# Side-chain replacements in a minibinder against PTS glucose transporter subunit IIA

The target is PTS glucose transporter subunit IIA from Cutibacterium granulosum.

Target sequence: ATPADVPMGHGGPEPTSSDADQALIQITSPVAGRALPIEEVPDPVFSTGVVGQGIAIDPTSTTVVAPATGTVLTAPDSGHALGLKLDNGVELLIHIGIDTVELDGKGFDVHVKAGEAFRAGQPLVTFDPQIIKEAGYSNITPVLVTNGFAFTTVEGHPADTVTTESQVITVTR

Starting binder sequence: EEEEEEEDDEEEEEKKKRRRRRRKEMRMRILFMLAPLYNYVRGRYNKSGGEDADELEELLTMLRMMMLMYIIQL

Predicted starting complex, target first:
Amino acid sequence: ATPADVPMGHGGPEPTSSDADQALIQITSPVAGRALPIEEVPDPVFSTGVVGQGIAIDPTSTTVVAPATGTVLTAPDSGHALGLKLDNGVELLIHIGIDTVELDGKGFDVHVKAGEAFRAGQPLVTFDPQIIKEAGYSNITPVLVTNGFAFTTVEGHPADTVTTESQVITVTR
Amino acid sequence: EEEEEEEDDEEEEEKKKRRRRRRKEMRMRILFMLAPLYNYVRGRYNKSGGEDADELEELLTMLRMMMLMYIIQL
């Protein structure tokens, strides 16, 4: 009857199903803040889902970090957007603010280049939300899965408060 | 003469604003066209049985990179 707690009897290798067999991929938030449905982004390119499904973050921190280990697909010098290929197979767009390409790099400090490998939690871009706000632009930051066709579902998880350790997107294989 | 110059400057600024709006609208239209095209090509890739898979996969990669290129202009 007690053998239902068999951690000692099954202290062998970690089950291969921990990553490889699981149908779910969890993506943590790249920046702290409030997580919103993408439909609330003030730009129809992002709010209609044409780019992909995911989440939007209204940030309270100022450094975008990698949600998982991967490589950089694109990191323009302007710093307002990042395309990432994560090792879990998810391709992610992080677009810092709305219309922020117009800042031409003002307020952005880019720490990575296209083709560069990065690790989970690694700082990618530091940005100044005051500069974005003073220019008249929204700080809302879409975080979108751009290869959603490769998966069964992509679901964002709105929340009043997230950190860079909070899971904000679930991808179902 | 002075009034005319001021009207010309104001008209020129309005023309610049209209050009910027048109460029953004065109980029959005291209993105809205690329996504369904990408999904169509993906459907062909999944049904190809491997015969044209390398060419379709290259096309899928190019379309995704083109979409990303237009997105970073926003």

All complexes described here are modelled, and all binding outcomes are predictions drawn from them rather than measurements.

## Ile71 to Val

Replacing the binder's Ile71 with Val is a predicted gain for binding. In the second helix, isoleucine lies against the target's Phe46, Val51 and Leu93. Valine gives up Leu93 and keeps the others, while binder Phe32 gains contact with target Pro44 and Thr48. The smaller side chain may let the helices settle more closely onto this hydrophobic surface. The variant becomes the incumbent, the best design so far and the basis for the next replacement.

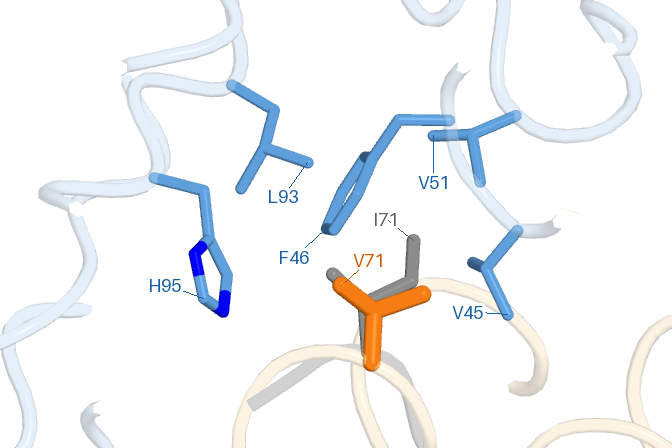
Ile71 to Val beside target Val45, Phe46, Val51, Leu93 and His95, with the old side chain gray, the new one orange and the target's residues blue. Throughout, dashed lines are the polar contacts of just the one model drawn; only those that persist from model to model count as bonds in the text.

## Leu31 to Ile

By the model's reckoning, the Leu31 to Ile variant is a much stronger binder than the incumbent. Both isomers rest on target Val45 from the first helix. Elsewhere, binder Leu74 reaches target Phe46 and binder Phe32 loses Thr48. Branching nearer the backbone may improve the fit, although these small shifts do not explain so large an effect. Ile31 is carried forward.

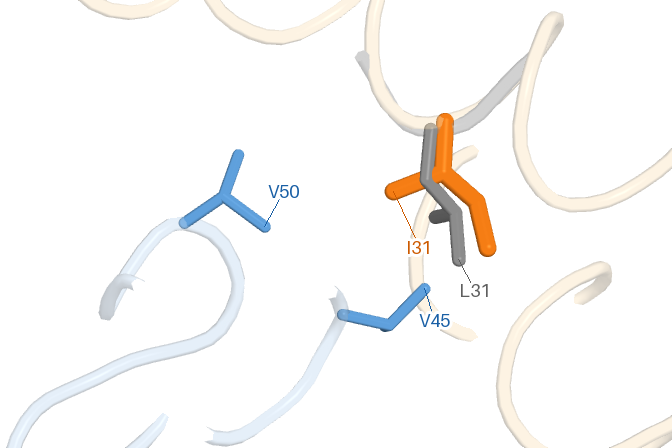
Leu31 to Ile, with target Val45 and Val50.

## Leu68 to Ile

The model estimates that changing Leu68 to Ile leaves binding essentially unchanged. In the second helix, leucine only grazes target Leu93, whereas isoleucine sits against Thr146. Binder Val71 picks up Leu93, but binder Arg64 loses its hydrogen bond to the Thr146 backbone. These exchanges appear to cancel, and Leu68 stays.

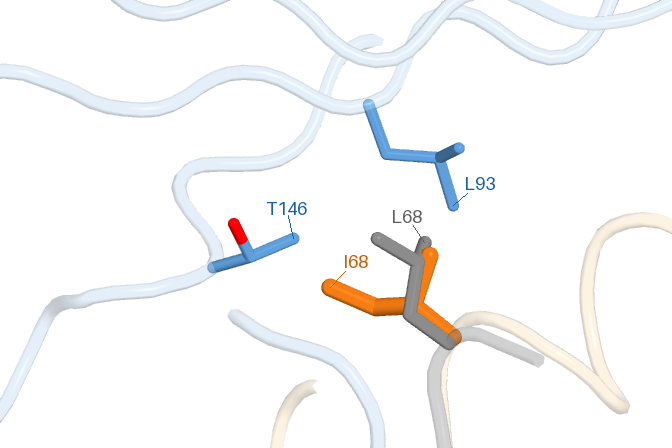
Leu68 to Ile, with target Leu93 and Thr146.

## Leu74 to Val

Replacing Leu74 with Val amounts to a large predicted loss. The binder's terminal leucine covers target Val45 and Phe46 and forms a backbone hydrogen bond with Thr100; valine makes no persistent contact. Binder Lys24 also loses its packing against target Asp99, and binder Arg64 its bond to the Thr146 backbone. Valine is probably too short to anchor the chain end, and it is discarded.

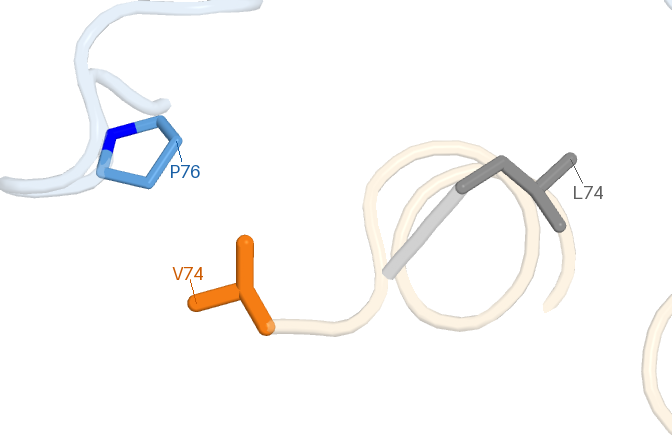
Leu74 to Val, with the old binder laid onto the new pose and target Pro76 drawn.

## Thr61 to Gln

The Thr61 to Gln variant is modelled as a stronger binder than the incumbent. From the second helix, threonine scarcely reaches target Phe149, while the longer glutamine lies against it. Binder Arg42 gains a hydrogen bond to the backbone of target Gly148, Arg64 shifts its bond from the backbone of Thr146 to the side chain, and Ile72 loses target Ala81. Better coverage of the aromatic ring plausibly steadies this region. Gln61 joins the incumbent.

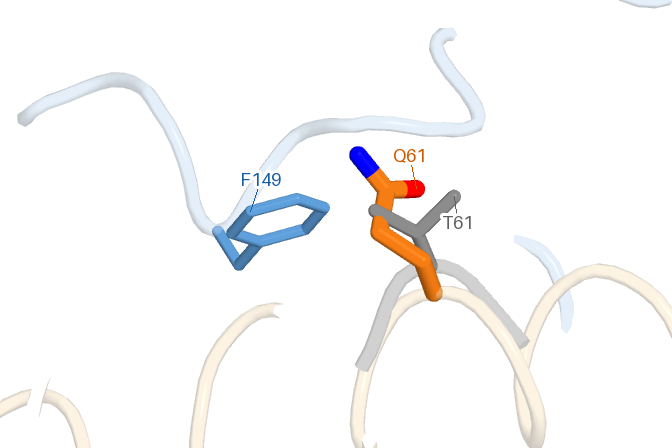
Thr61 to Gln, with target Phe149.

## Gln73 to Asp and Leu74 to Trp

The model estimates that Gln73 to Asp with Leu74 to Trp sharply diminishes binding. Binder position 73 stays peripheral, glutamine brushing target Val101 and aspartate brushing His80 as well. Tryptophan retains Val45 and Phe46 and adds packing and a hydrogen bond with Asp43. However, the binder's first helix loses the Arg23 salt bridge to target Glu102, along with the packing of Lys24 against Asp99 and Met28 against Val45. The bulky indole may displace that helix, but the two effects cannot be separated. Neither replacement is kept.

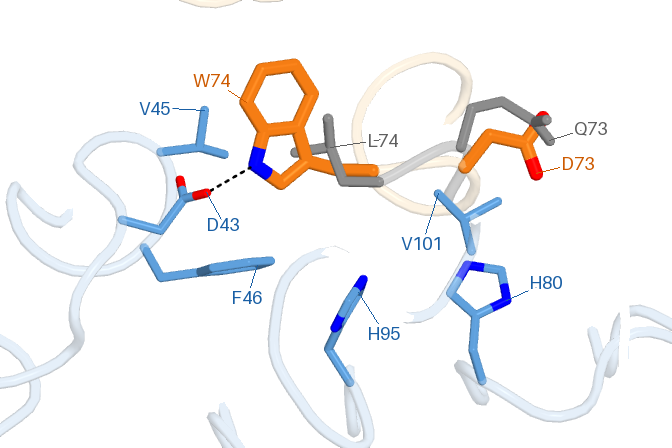
Gln73 to Asp and Leu74 to Trp, with target Asp43, Val45, Phe46, His80, His95 and Val101.

## Arg20 to Leu and Glu57 to Asp

Together, Arg20 to Leu and Glu57 to Asp are a large predicted loss. Leucine in the binder's first helix still meets target Glu102, but lacks arginine's complementary charge. In the second helix, the shorter aspartate loses the contact that glutamate makes with target Phe149, and the bond from binder Arg42 to Gly148 disappears. Either replacement could contribute, and both are rejected.

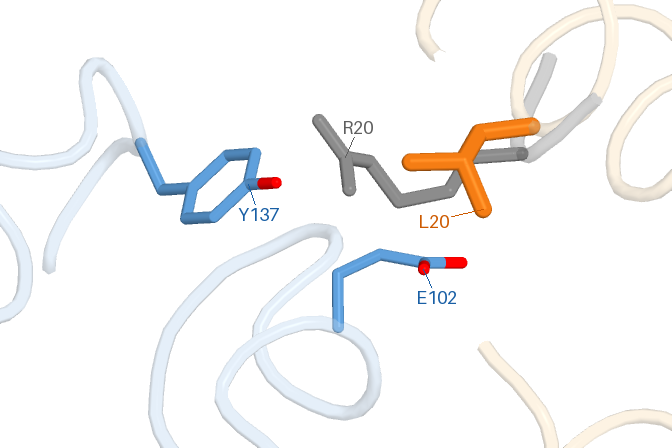
Arg20 to Leu, with target Glu102 and Tyr137.

## Arg42 to Ser

By the model's reckoning, the Arg42 to Ser variant binds more weakly than the incumbent. From the first helix, arginine lies along target Phe149 and hydrogen-bonds to the Gly148 backbone. Serine loses the bond and hardly reaches the ring. Binder Tyr38 moves against Phe149, apparently without compensating, which suggests that arginine's reach and polar tip are useful here. Arg42 remains.

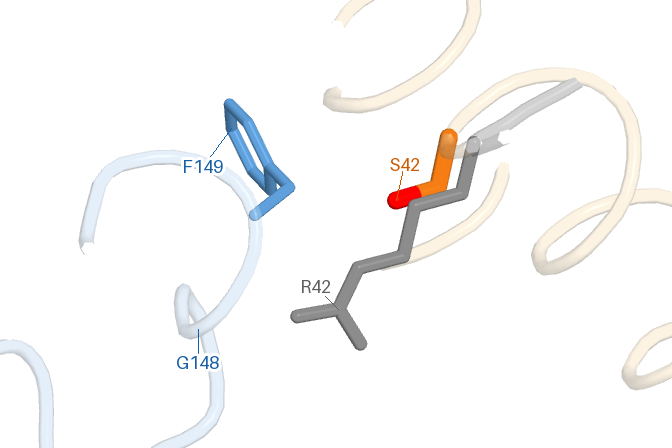
Arg42 to Ser, with target Gly148 and Phe149.

## Leu74 to Ile

The model estimates that Leu74 to Ile has no appreciable effect on binding. Isoleucine preserves the binder's terminal contacts with target Val45 and Phe46 and adds a hydrogen bond involving the backbone to target His95. Given the result with valine, side-chain size seems to matter more here than branching. The incumbent keeps Leu74.

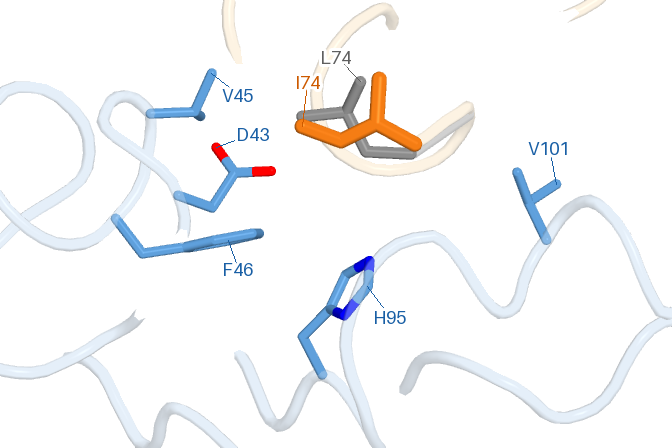
Leu74 to Ile, with target Asp43, Val45, Phe46, His95 and Val101.

## Arg64 to Val

Replacing Arg64 with Val is predicted to be neutral. In the second helix, arginine forms a salt bridge with target Glu91, hydrogen-bonds to Thr146 and lies against Asn147. Valine instead makes nonpolar contact with Thr146 and Phe149, while binder Tyr38 engages Phe149 through packing and a bond to its backbone. These gains may offset the lost polar interactions, so the salt bridge appears dispensable. The incumbent is unchanged.

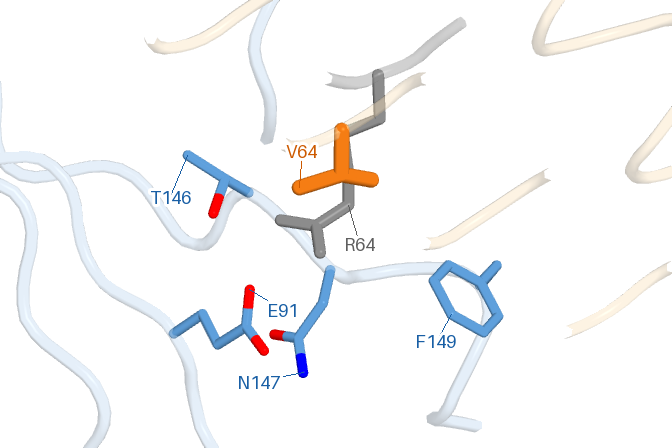
Arg64 to Val, with target Glu91, Thr146, Asn147 and Phe149.

## Glu57 to Ile

The Glu57 to Ile variant is computed to bind about as well as the incumbent. Isoleucine only skims target Phe149, where the binder's glutamate rests against it, and no other contact changes. Neither the charge nor close packing at this position seems essential. Glu57 is retained.

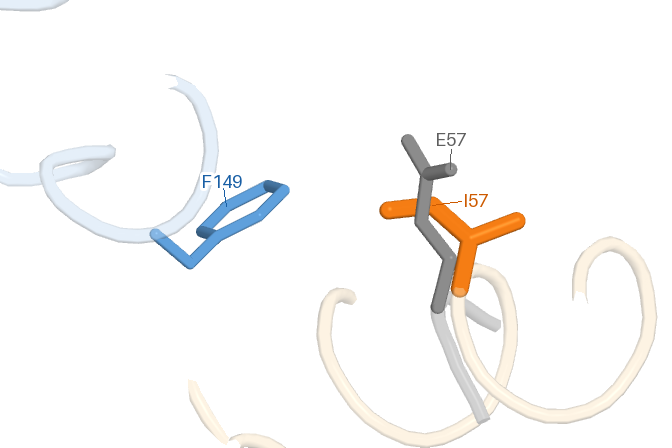
Glu57 to Ile, with target Phe149.

## Met28 to Ala and Arg42 to Met

The model estimates that Met28 to Ala with Arg42 to Met diminishes binding. In the binder's first helix, Met28 covers target Pro44 and Val45, whereas alanine just brushes Val45. Met42 keeps contact with Phe149 but cannot reproduce arginine's hydrogen bond to Gly148, and binder Arg64 loses its bond to Thr146. Lost hydrophobic burial and lost hydrogen bonding are both plausible causes. The pair is discarded.

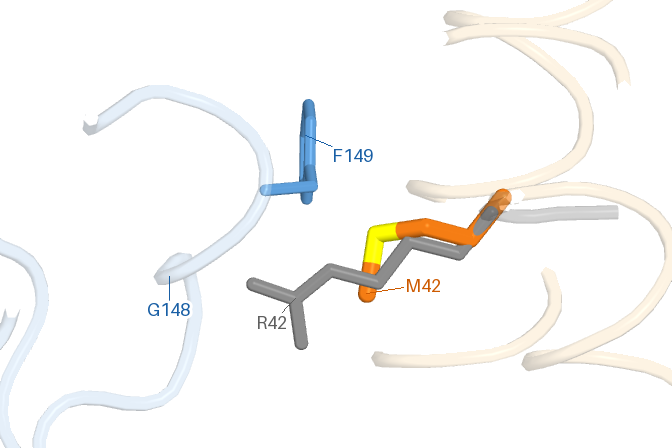
Arg42 to Met, with target Gly148 and Phe149.

## Arg64 to Phe

Changing Arg64 to Phe is a large predicted loss. The ring meets target Val51 and Thr146 and gives up arginine's polar interactions. Since valine also forgoes these without penalty, bulk is the likelier problem. Consistent with this, binder Arg42 loses target Gly148, Gln61 loses Phe149, and Leu68 moves from Thr146 to Leu93. Arg64 stays.

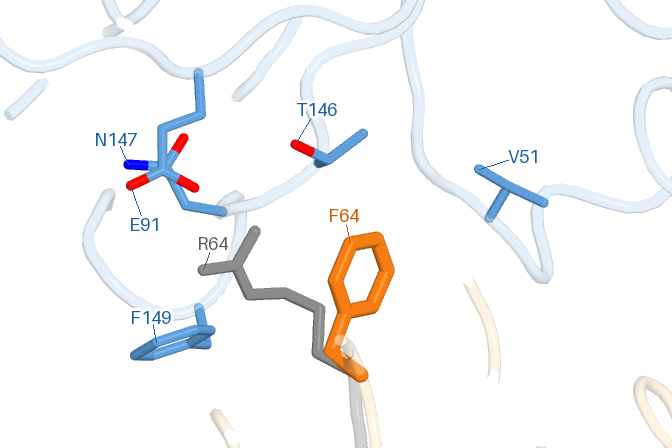
Arg64 to Phe, with target Val51, Glu91, Thr146, Asn147 and Phe149.

## Glu57 to Asp

By the model's reckoning, the variant with Glu57 to Asp alone is weaker than the incumbent. Aspartate makes only marginal contact with target Phe149, but so does the tolerated isoleucine. What distinguishes aspartate is the loss of the bond from binder Arg42 to target Gly148, perhaps because the shorter acid supports the arginine or the helix less well. The larger loss in the earlier pair suggests that Leu20 adds a cost. Asp57 is rejected.

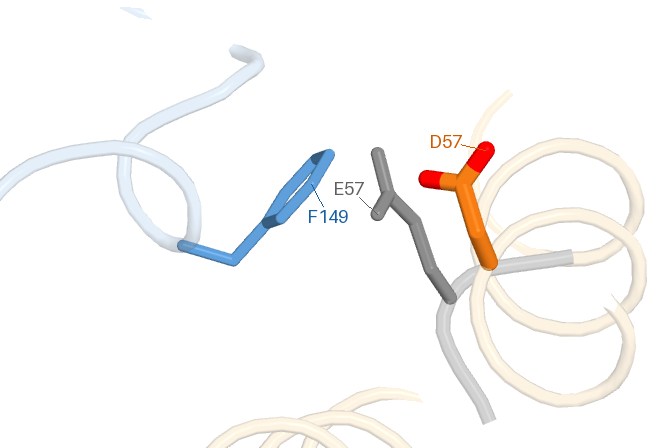
Glu57 to Asp, with target Phe149.

## Met67 to Leu

The model estimates that Met67 to Leu reduces binding. From the second helix, methionine lightly touches target Val50, and leucine lightly touches Val50 and Val51, so the direct contacts explain little. Binder Arg42 again loses its bond to Gly148, hinting that the branched side chain alters how the helices sit. Met67 is kept.

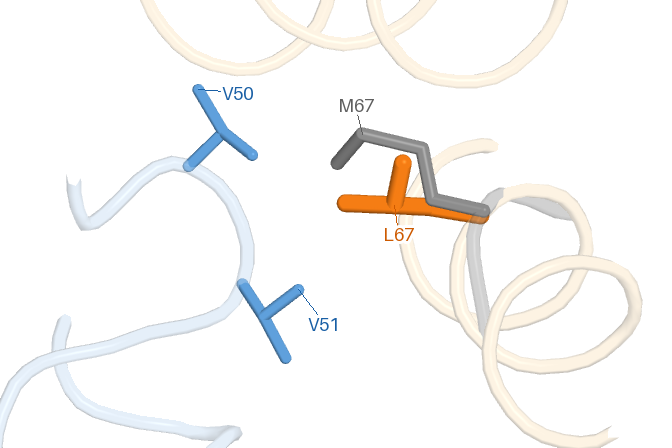
Met67 to Leu, with target Val50 and Val51.

## Arg20 to Tyr and Leu74 to Ile

Combining Arg20 to Tyr with Leu74 to Ile is a predicted gain. Where the binder's arginine meets only target Glu102, tyrosine spreads across Asp99, Val101 and Glu102 and hydrogen-bonds to Asp99. Binder Lys16 gains salt bridges to target Glu102 and Asp104, while Arg23 loses its bridge to Glu102. Ile74 keeps Val45 and Phe46 and adds backbone-mediated hydrogen bonds with His80 and His95. Because Ile74 alone is neutral, tyrosine probably drives the improvement, although it may depend on the pairing. Both replacements are carried forward.

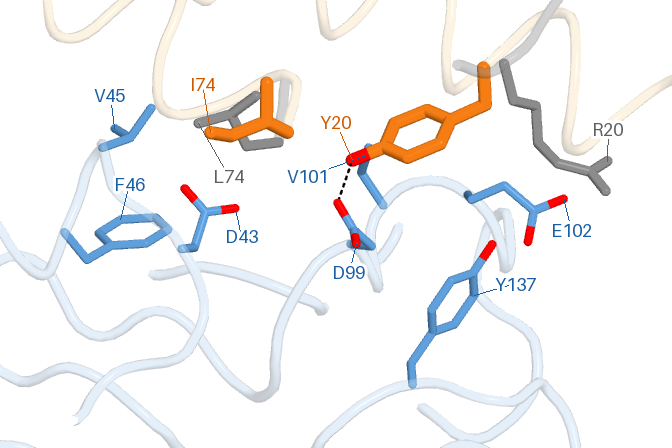
Arg20 to Tyr and Leu74 to Ile, with target Asp43, Val45, Phe46, Asp99, Val101, Glu102 and Tyr137.

## The final design

This last incumbent is the best design overall, carrying Tyr20, Ile31, Gln61, Val71 and Ile74. It is predicted to bind far better than the starting design, and its interface is modelled with confidence.

Final binder sequence: EEEEEEEDDEEEEEKKKRRYRRRKEMRMRIIFMLAPLYNYVRGRYNKSGGEDADELEELLQMLRMMMLMYVIQI

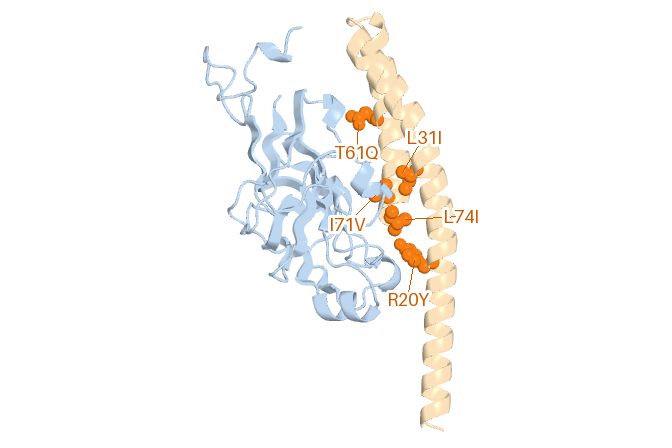
The whole final complex, with the target pale blue, the binder pale orange and the side chains that differ from the start as orange spheres.

## What the predictions favor against this target

The hydrophobic surface formed by target Pro44, Val45, Phe46, Val50 and Val51 calls for closely fitted nonpolar side chains, supplied by binder Met28, Ile31, Phe32, Val71 and Ile74. The predictions favor isoleucine over leucine at 31, valine over isoleucine at 71, and leucine or isoleucine at 74. They disfavor valine at 74, tryptophan there when paired with Asp73, and leucine at the peripheral position 67.

Around target Gly148 and Phe149, the models favor long side chains that lie against the ring, notably binder Gln61 and Arg42. Every variant that loses the bond from Arg42 to the Gly148 backbone is predicted to be weaker, although the bond may partly be a sign of good seating. Binder position 64 accepts arginine or valine and position 57 glutamate or isoleucine, whereas Phe64, Asp57 and Ser42 are best avoided.

At the acidic surface of target Asp43, Asp99, Glu102 and Asp104, the favored design places binder Lys16 and Lys24 in salt bridges. Between them, at position 20, the predictions point to tyrosine, whose ring covers the surface while its hydroxyl can bond to Asp99.